The binder covers a patch of mannose-6-phosphate isomerase made mostly of loops, where aromatic and other nonpolar side chains lie beside charged ones. It is a helical minibinder of 71 residues. Every structure and outcome here is a computed prediction, and none rests on a binding measurement.

Target sequence: MEKVNLEDAFASFDERWSPRLAGELNGQAVKLARAEGEFVWHEHGDADELFLVVSGELRIEFRDESDVVLREGELVVVPRGVEHRPVAEEAAEILLFEPTDTRNTGNVETERTETDIERIE

Starting binder: GDEEFKEMVREFLANQVADQEAFEEIVKESVENPKRAEMAEKIAEKYGNDMLAGVLLDRIEKELAEKEAAQ

This is the structural model for those sequences.
């Protein structure tokens, strides 16, 4: 087992909307991402997704309900099938928690899954 | 043509700004044309850590599955 310091981990990459794998447990992945600007509207049909703000502010827009604004230390779980759009008007550092993504099931690593997420090391 | 489609996919995935209009157009073209779905998939595999690549492929897969189920 290996400790991950979040400040050091975020310092290791600059790409926005490009998650890095911080750890895996029980078939779930802890991912770190830099958010800036508006993402696209999307949904995850087969998985819930946790957003936690480590630094900055993230607004999550929804089609049929009020936006959720997350500040440092706050989190929300977006249920599967709920269309949403993350927006960070200024750069934010976020933690995601969701099944290990194989694109199809999130359960089995494949060559595509292994190339989708770089590990923090 | 096919080369113009591939370039659109590359530009979308390389753009630091997540272009919603480009996203929807790539999905539409991929669902209407299985060869283009394969092209988008191949290109997106090169951007393995990119959220845009992930949501693009997931959306194309979902739409193709819905189209097949409706037949």
């Amino acid at each position: 087992m290996e400790k991950v310091n979040l400040e050091d981990a975020f310092a290791s990459f600059d790409e926005r909307w490009s998650p890095r794998l911080a750890g895996e447990l029980n078939g779930q992945a802890v991912k770190l991402a830099r958010a800036e600007g508006e993402f696209v509207w999307h949904e995850h049909g087969d998985a819930d997704e946790l957003f936690l703000v480590v630094s900055g502010e993230l607004r999550i827009e929804f089609r049929d309900e009020s936006d959720v604004v997350l500040r440092e230390g706050e989190l929300v779980v977006v249920p599967r099938g709920v269309e949403h759009r993350p927006v960070a008007e200024e750069a934010a550092e976020i933690l995601l928690f969701e099944p290990t993504d194989t694109r199809n099931t999130g359960n089995v690593e494949t060559e595509r899954t292994e190339t989708d997420i770089e590990r923090i090391e | 043509g096919d080369e113009e489609f591939k370039e659109m996919v590359r530009e979308f995935l390389a753009n630091q700004v997540a272009d919603q209009e480009a996203f929807e157009e790539i999905v539409k073209e991929s669902v209407e044309n299985p060869k283009r779905a394969e092209m988008a998939e191949k290109i997106a595999e090169k951007y393995g850590n990119d959220m845009l690549a992930g949501v693009l492929l997931d959306r194309i897969e979902k739409e193709l599955a819905e189209k097949e189920a409706a037949q």

At the start, the binder's fourth helix lies against target W17, P19, F39 and H42 and forms salt bridges with target R103 and E43. Its second helix meets target V40 and W41. Each trial makes substitutions in the running best, initially this starting binder, and is judged against it.

Q: What does D19→I + G48→Y + D58→W do? Binder D19 grazes target V40, loop residue G48 has no steady contact, and D58, in helix 4, forms a salt bridge with target R103.

A: The variant ranks far worse. It has no reliable pose, so the cause is uncertain, though trading a charge pair for a bulky ring may contribute.

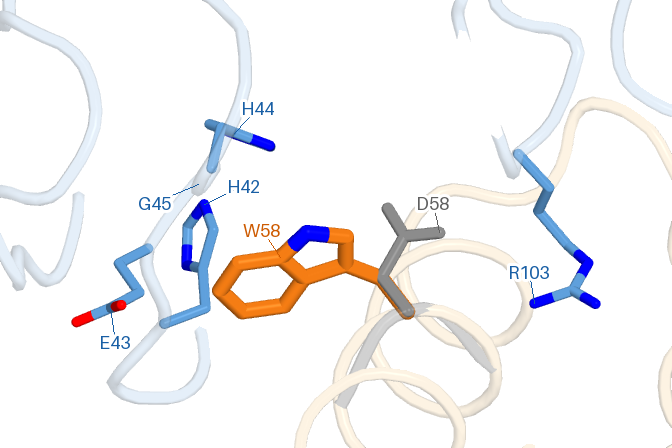
D58→W, laid onto the earlier pose near target H42, H44 and R103, with the old side chain gray, the new one orange and target residues blue. Each close-up shows one of several predicted models, with close polar atoms joined by dashes; the description keeps to bonds found in a majority of the models.

Q: How does A44→I + D58→E fare? Binder A44, in helix 3, has no steady target contact, while D58 pairs with target R103.

A: Predicted binding is essentially unchanged, and the starting design stays. The longer E58 leaves target R103 to hydrogen-bond with target H44 and the backbone of G45. The lost salt bridge and the like charge of nearby target D46 may cancel that gain.

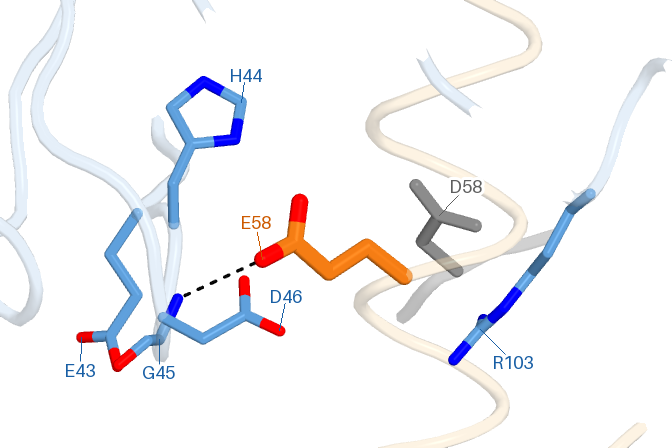
D58→E beside target H44, G45, D46 and R103.

Q: What about G48→N + N49→R + V55→N? Binder G48 has no steady partner, N49 hydrogen-bonds to target E118, and V55 rests against target F39 and H42.

A: It scores far below the running best. No dependable pose emerges, but a polar amide at binder position 55 plausibly suits those rings less well than valine does.

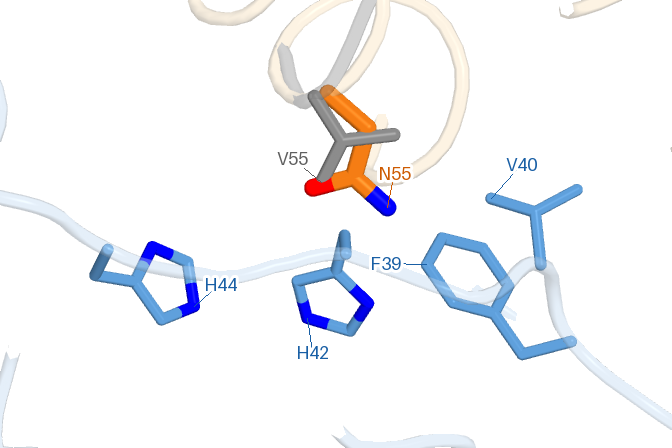
V55→N, laid onto the earlier pose near target F39 and H42.

Q: What follows from A18→M + E45→N + M51→R + E61→L? Binder A18 touches target F39, E45 has no steady contact, and E61 pairs with target R103. Binder M51 nestles against target W17, P19 and F39 and shares a backbone hydrogen bond with that tryptophan.

A: Predicted affinity decreases sharply, and the binder cannot be placed with confidence. A charged arginine among nonpolar rings is one suspect among the four changes.

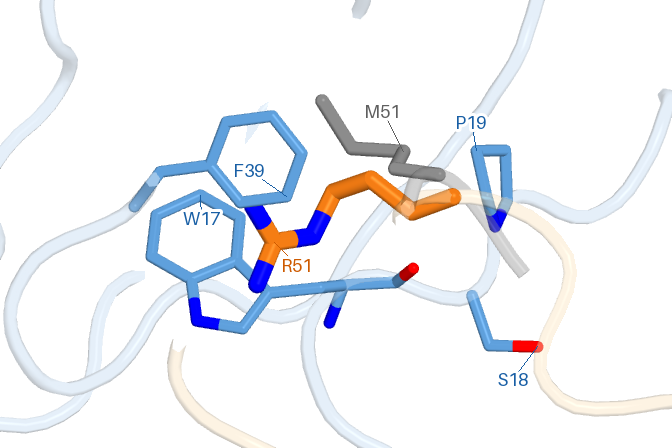
M51→R, laid onto the earlier pose near target W17, P19 and F39.

Q: What happens with Q16→E + Q20→E? Binder Q16 leans on target R16, while Q20 lies against target V40 and W41 and hydrogen-bonds to the latter's backbone.

A: Predicted binding is much weaker. Binder E16 gains a salt bridge and a backbone hydrogen bond with target R16, E20 keeps the old contacts, and the pose shifts. These contacts do not explain the loss, though partly burying a charge at position 20 could be costly.

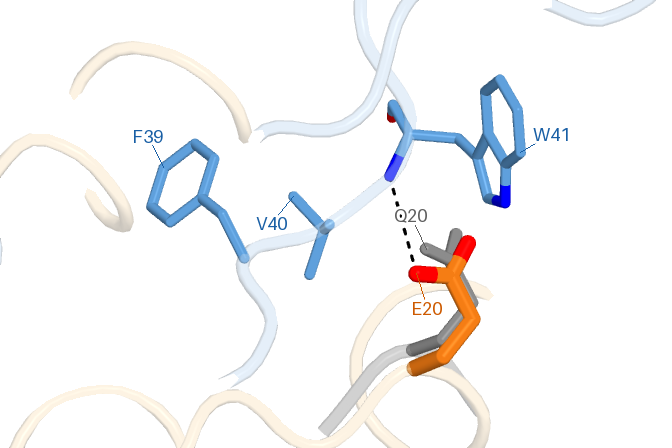
Q20→E beside target F39, V40 and W41.

Q: How does Q20→W + N49→Y + L57→D + E61→Q compare? Binder Q20 contacts target V40 and W41, N49 bonds to target E118, and both L57 and E61 engage target R103.

A: This one ranks far worse and yields no trustworthy pose. Several separate contacts are altered at once, so no single substitution can be blamed.

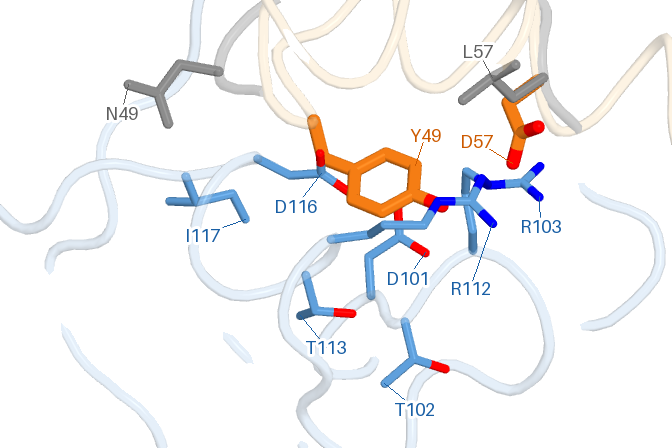
N49→Y + L57→D, laid onto the earlier pose near target R103, D116 and I117.

Q: What comes of G1→S + R10→Y + R36→K + E41→K? These binder residues, at the chain's start and in helices 1 and 3, make no steady target contact.

A: Predicted affinity decreases. The replacements make no steady contact either, so the interface offers no explanation. An effect on the binder's own fold is possible.

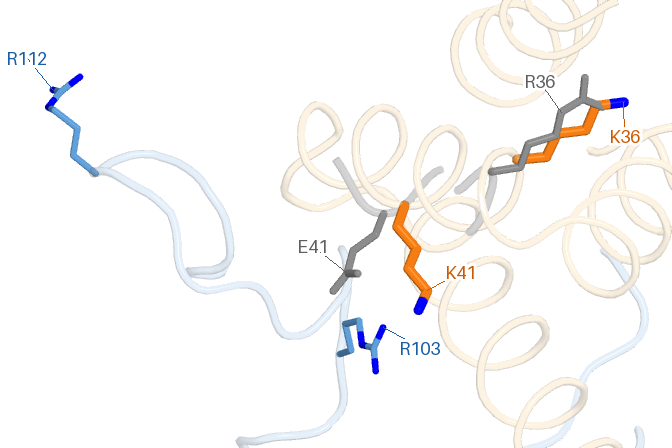
E41→K + R36→K, shown with target R103 and R112.

Q: Where does G48→P + L57→A + D58→E land? Binder G48 has no steady partner, while L57 lies against target R103 and D58 pairs with its charge.

A: It scores about level with the starting design, which remains the running best. Binder P48 makes no steady contact, A57 only brushes target R103, and E58 again bonds to target H44, close to the negative D46. Gains and losses may balance.

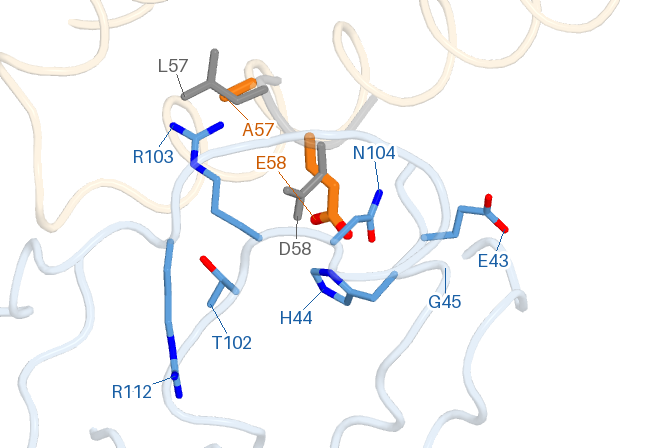
D58→E + L57→A near target H44, G45 and R103.

Q: What does E41→K + L52→F + D58→W + K62→Y do? Binder E41 has no steady contact, L52 touches target F39, and D58 and K62 form salt bridges with target R103 and E43, respectively.

A: Predicted binding is far weaker, with no reliable pose. Replacing two charged partners with large aromatics may be responsible. Both variants carrying D58→W have fared badly, although neither isolates it.

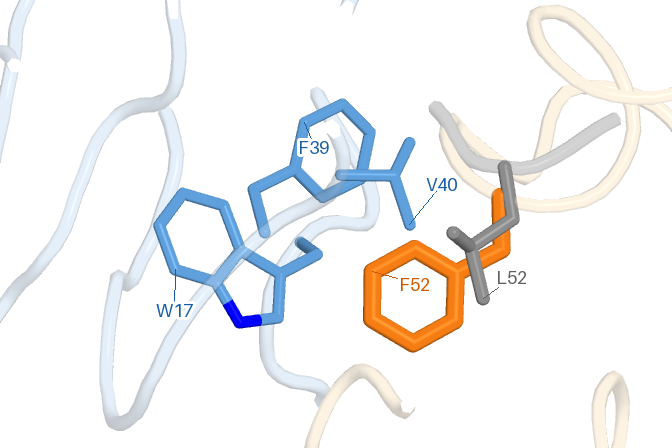
L52→F, shown with target W17, F39 and V40.

Q: How about A18→M + E45→K + M51→W + L57→I? Binder A18 touches target F39, E45 has no steady partner, M51 sits against target W17, P19 and F39, and binder L57 meets target R103.

A: The variant scores below the running best. Binder M18 touches more of the target, and W51 reaches target F51, I94 and L96. However, the backbone hydrogen bond to target W17 disappears, and binder I57 and E61 lose their hold on target R103. The added packing apparently fails to repay those losses.

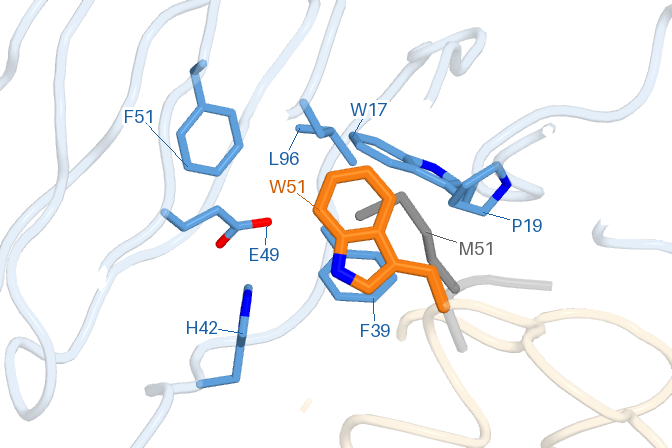
M51→W among target W17, P19, F39, F51 and L96.

Q: What is the effect of E41→F + G48→P + L52→F + D58→E? Binder E41 and G48 lack steady contacts, L52 touches target F39, and D58 pairs with target R103.

A: Predicted affinity increases, and all four substitutions enter the running best. In a shifted pose, binder F52 spreads across target W17, F39 and V40, while binder E58 bonds to target H44. Binder F41 and P48 only skim the surface, A18 picks up target E38, and N49 picks up target S18. A larger ring on an aromatic patch is a plausible reason, since G48→P and D58→E appeared earlier without a gain, but L52→F is never tested alone.

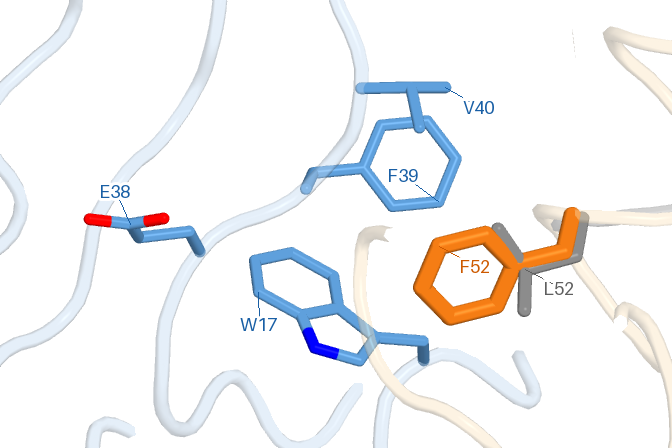
L52→F beside target W17, E38, F39 and V40.

Q: What happens with A18→G + A44→I? Binder A18, in a loop, now rests on target E38 and F39, while binder A44 has no steady contact.

A: The pair ranks better and is carried forward. Binder G18 forms a backbone-to-backbone hydrogen bond with target E38, whereas I44 finds no steady partner. Glycine's small size and flexibility may let the two backbones meet, though a contribution from the isoleucine cannot be excluded.

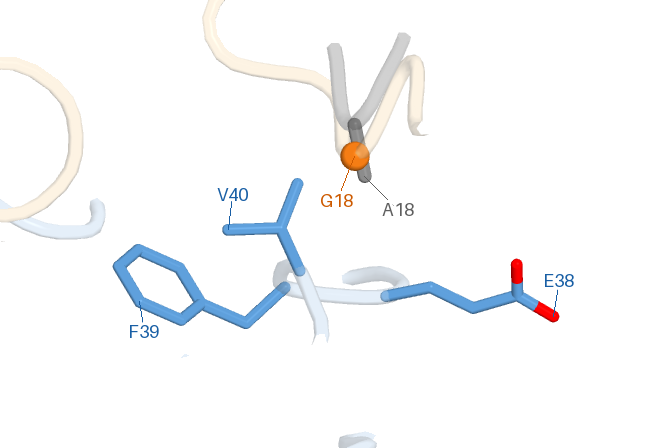
A18→G beside target E38, F39 and V40.

Q: How does V17→W + M51→L + V55→Y fare? Binder V17 grazes target R16 and E38. Binder M51 sits against target W17, P19, F39 and now L96, and binder V55 against target F39 and H42.

A: Predicted binding is much weaker. Binder L51 keeps the backbone bond but no longer reaches target L96, and Y55 exchanges target F39 for V40. Binder W17 hardly meets the target, and Q16 loses a backbone hydrogen bond to target R16. The new shapes probably fit this surface less closely.

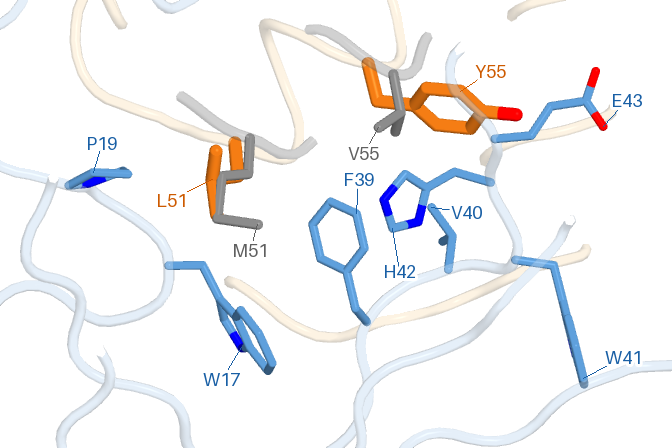
M51→L + V55→Y near target W17, P19, F39, V40 and H42.

Q: What about Q20→I + F52→L + L57→E? Binder Q20 contacts target V40 and W41, binder F52 covers target W17, F39 and V40, and binder L57 touches target R103.

A: It ranks far worse, and its pose is uncertain. Isoleucine has no side-chain group to hydrogen-bond with target W41, and leucine offers less surface than phenylalanine. Either could contribute.

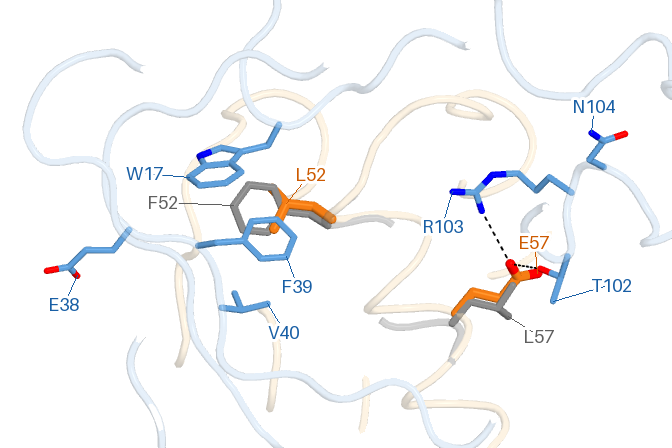
F52→L + L57→E, shown with target W17, F39, V40 and R103.

Q: Where does E45→S + F52→Y land? Binder E45 has no steady contact, and F52 lies on target W17, F39 and V40.

A: It scores below the running best. Binder Y52 keeps that packing and adds a hydrogen bond to the backbone of target E38, so the contacts do not explain the drop. Removing water from the hydroxyl may cost more than the bond returns, or S45, still without a target partner, may weaken the binder's third helix.

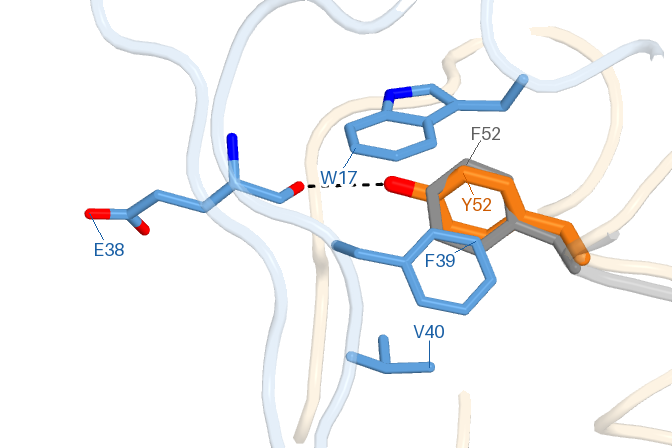
F52→Y beside target W17, E38, F39 and V40.

Q: What follows from E45→S + N49→L + M51→Y? Binder E45 has no steady partner, N49 bonds to target E118, and M51 contacts target W17, P19, F39 and L96.

A: Predicted affinity decreases steeply. The pose shifts, and binder L49 meets target N104 in place of E118. Binder Y51 keeps methionine's packing partners, but the backbone hydrogen bonds to target W17 and R16 are lost. As with tryptophan, a ring at position 51 may push the backbones out of alignment.

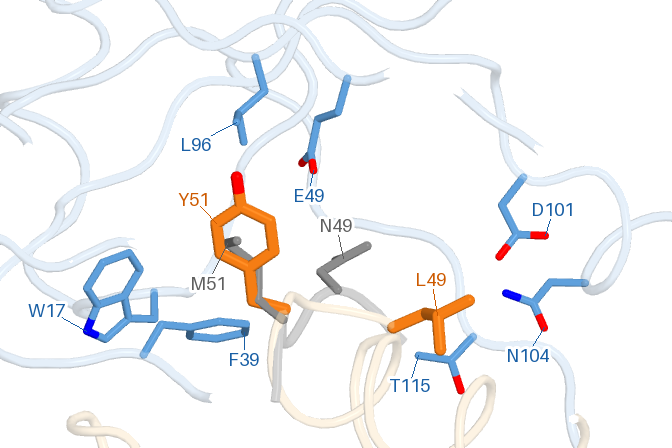
M51→Y + N49→L near target W17, F39, L96 and N104.

Q: What does G54→D + E61→Q + K62→R do? In the binder's fourth helix, G54 and E61 currently lack steady contacts, while K62 pairs with target E43.

A: Predicted binding is stronger, and this becomes the running best. Binder D54 forms a salt bridge with target R103, and N49 gains a backbone hydrogen bond to target S18. Binder Q61 has no steady contact, and R62 only brushes target E43 and G45. Giving target R103 an acidic partner again may outweigh the lost salt bridge, though the three changes are not separated.

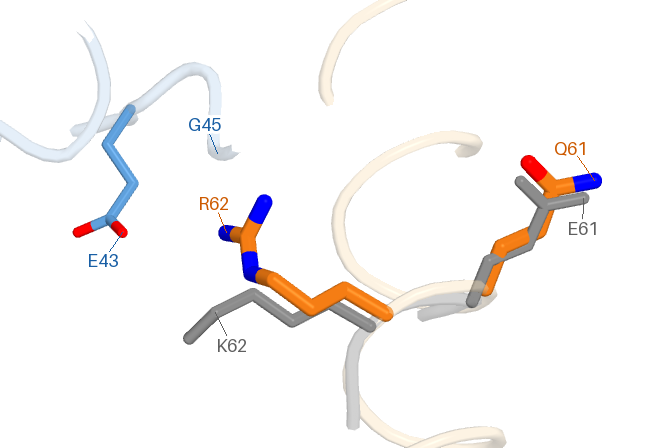
K62→R + E61→Q, shown with target E43 and G45.

Q: How does Y47→F + E68→A compare? Binder Y47 makes a backbone hydrogen bond to target R103, and E68 has no steady contact.

A: The ranking hardly moves, and the running best stays. Binder F47 keeps the bond, which evidently needs no side-chain hydroxyl, and A68 makes no steady contact either.

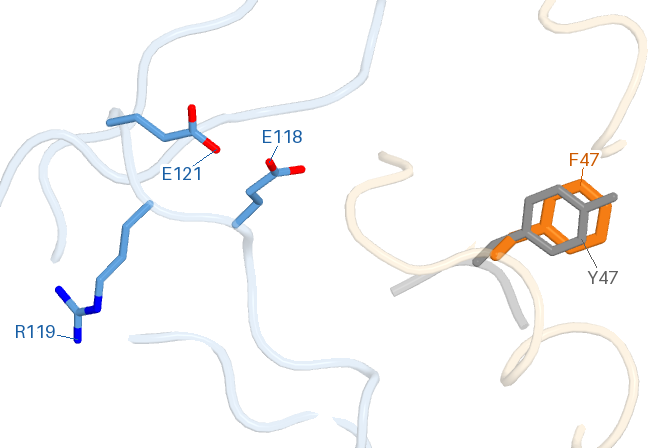
Y47→F near target E118, R119 and E121.

The overall best carries A18→G + E41→F + A44→I + G48→P + L52→F + G54→D + D58→E + E61→Q + K62→R. It ranks far better than the start, and its interface is predicted with confidence.

Final binder: GDEEFKEMVREFLANQVGDQEAFEEIVKESVENPKRAEMAFKIIEKYPNDMFADVLLERIQRELAEKEAAQ

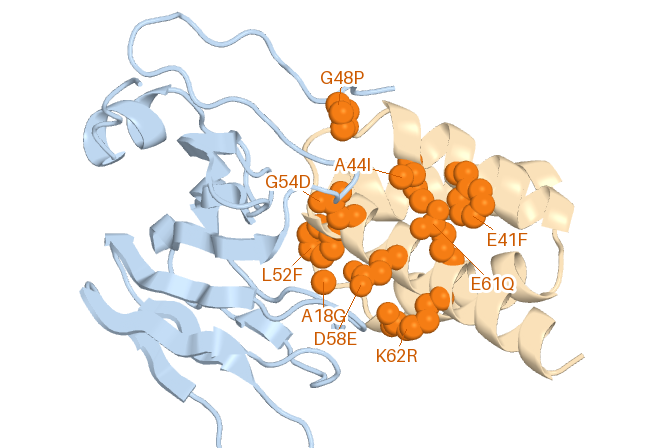
The whole final complex, with the target pale blue, the binder pale orange and side chains that differ from the start as orange spheres.

The predictions favor a closely fitted nonpolar core over target W17, P19, F39 and V40. On the binder, that means a flexible methionine at 51, phenylalanine at 52 and a compact valine at 55, with F12 and F23 also covering target V40. Hydrogen bonds involving the backbone surround this core, linking binder G18 to target E38, Q20 to target W41, N49 to target S18 and M51 to target W17. At the polar edge, the favored design has aspartate at 54 and leucine at 57 against target R103, and glutamate at 58 against target H44.

The predictions disfavor variants that put a ring, a charge or leucine at binder position 51, asparagine or tyrosine at 55, tyrosine at 52 or tryptophan at 58, or that replace Q20 or N49. Each of these comes with other substitutions, so the individual warnings are inferences. More broadly, the predictions favor adding contacts while preserving the core's fit and its backbone hydrogen bonds.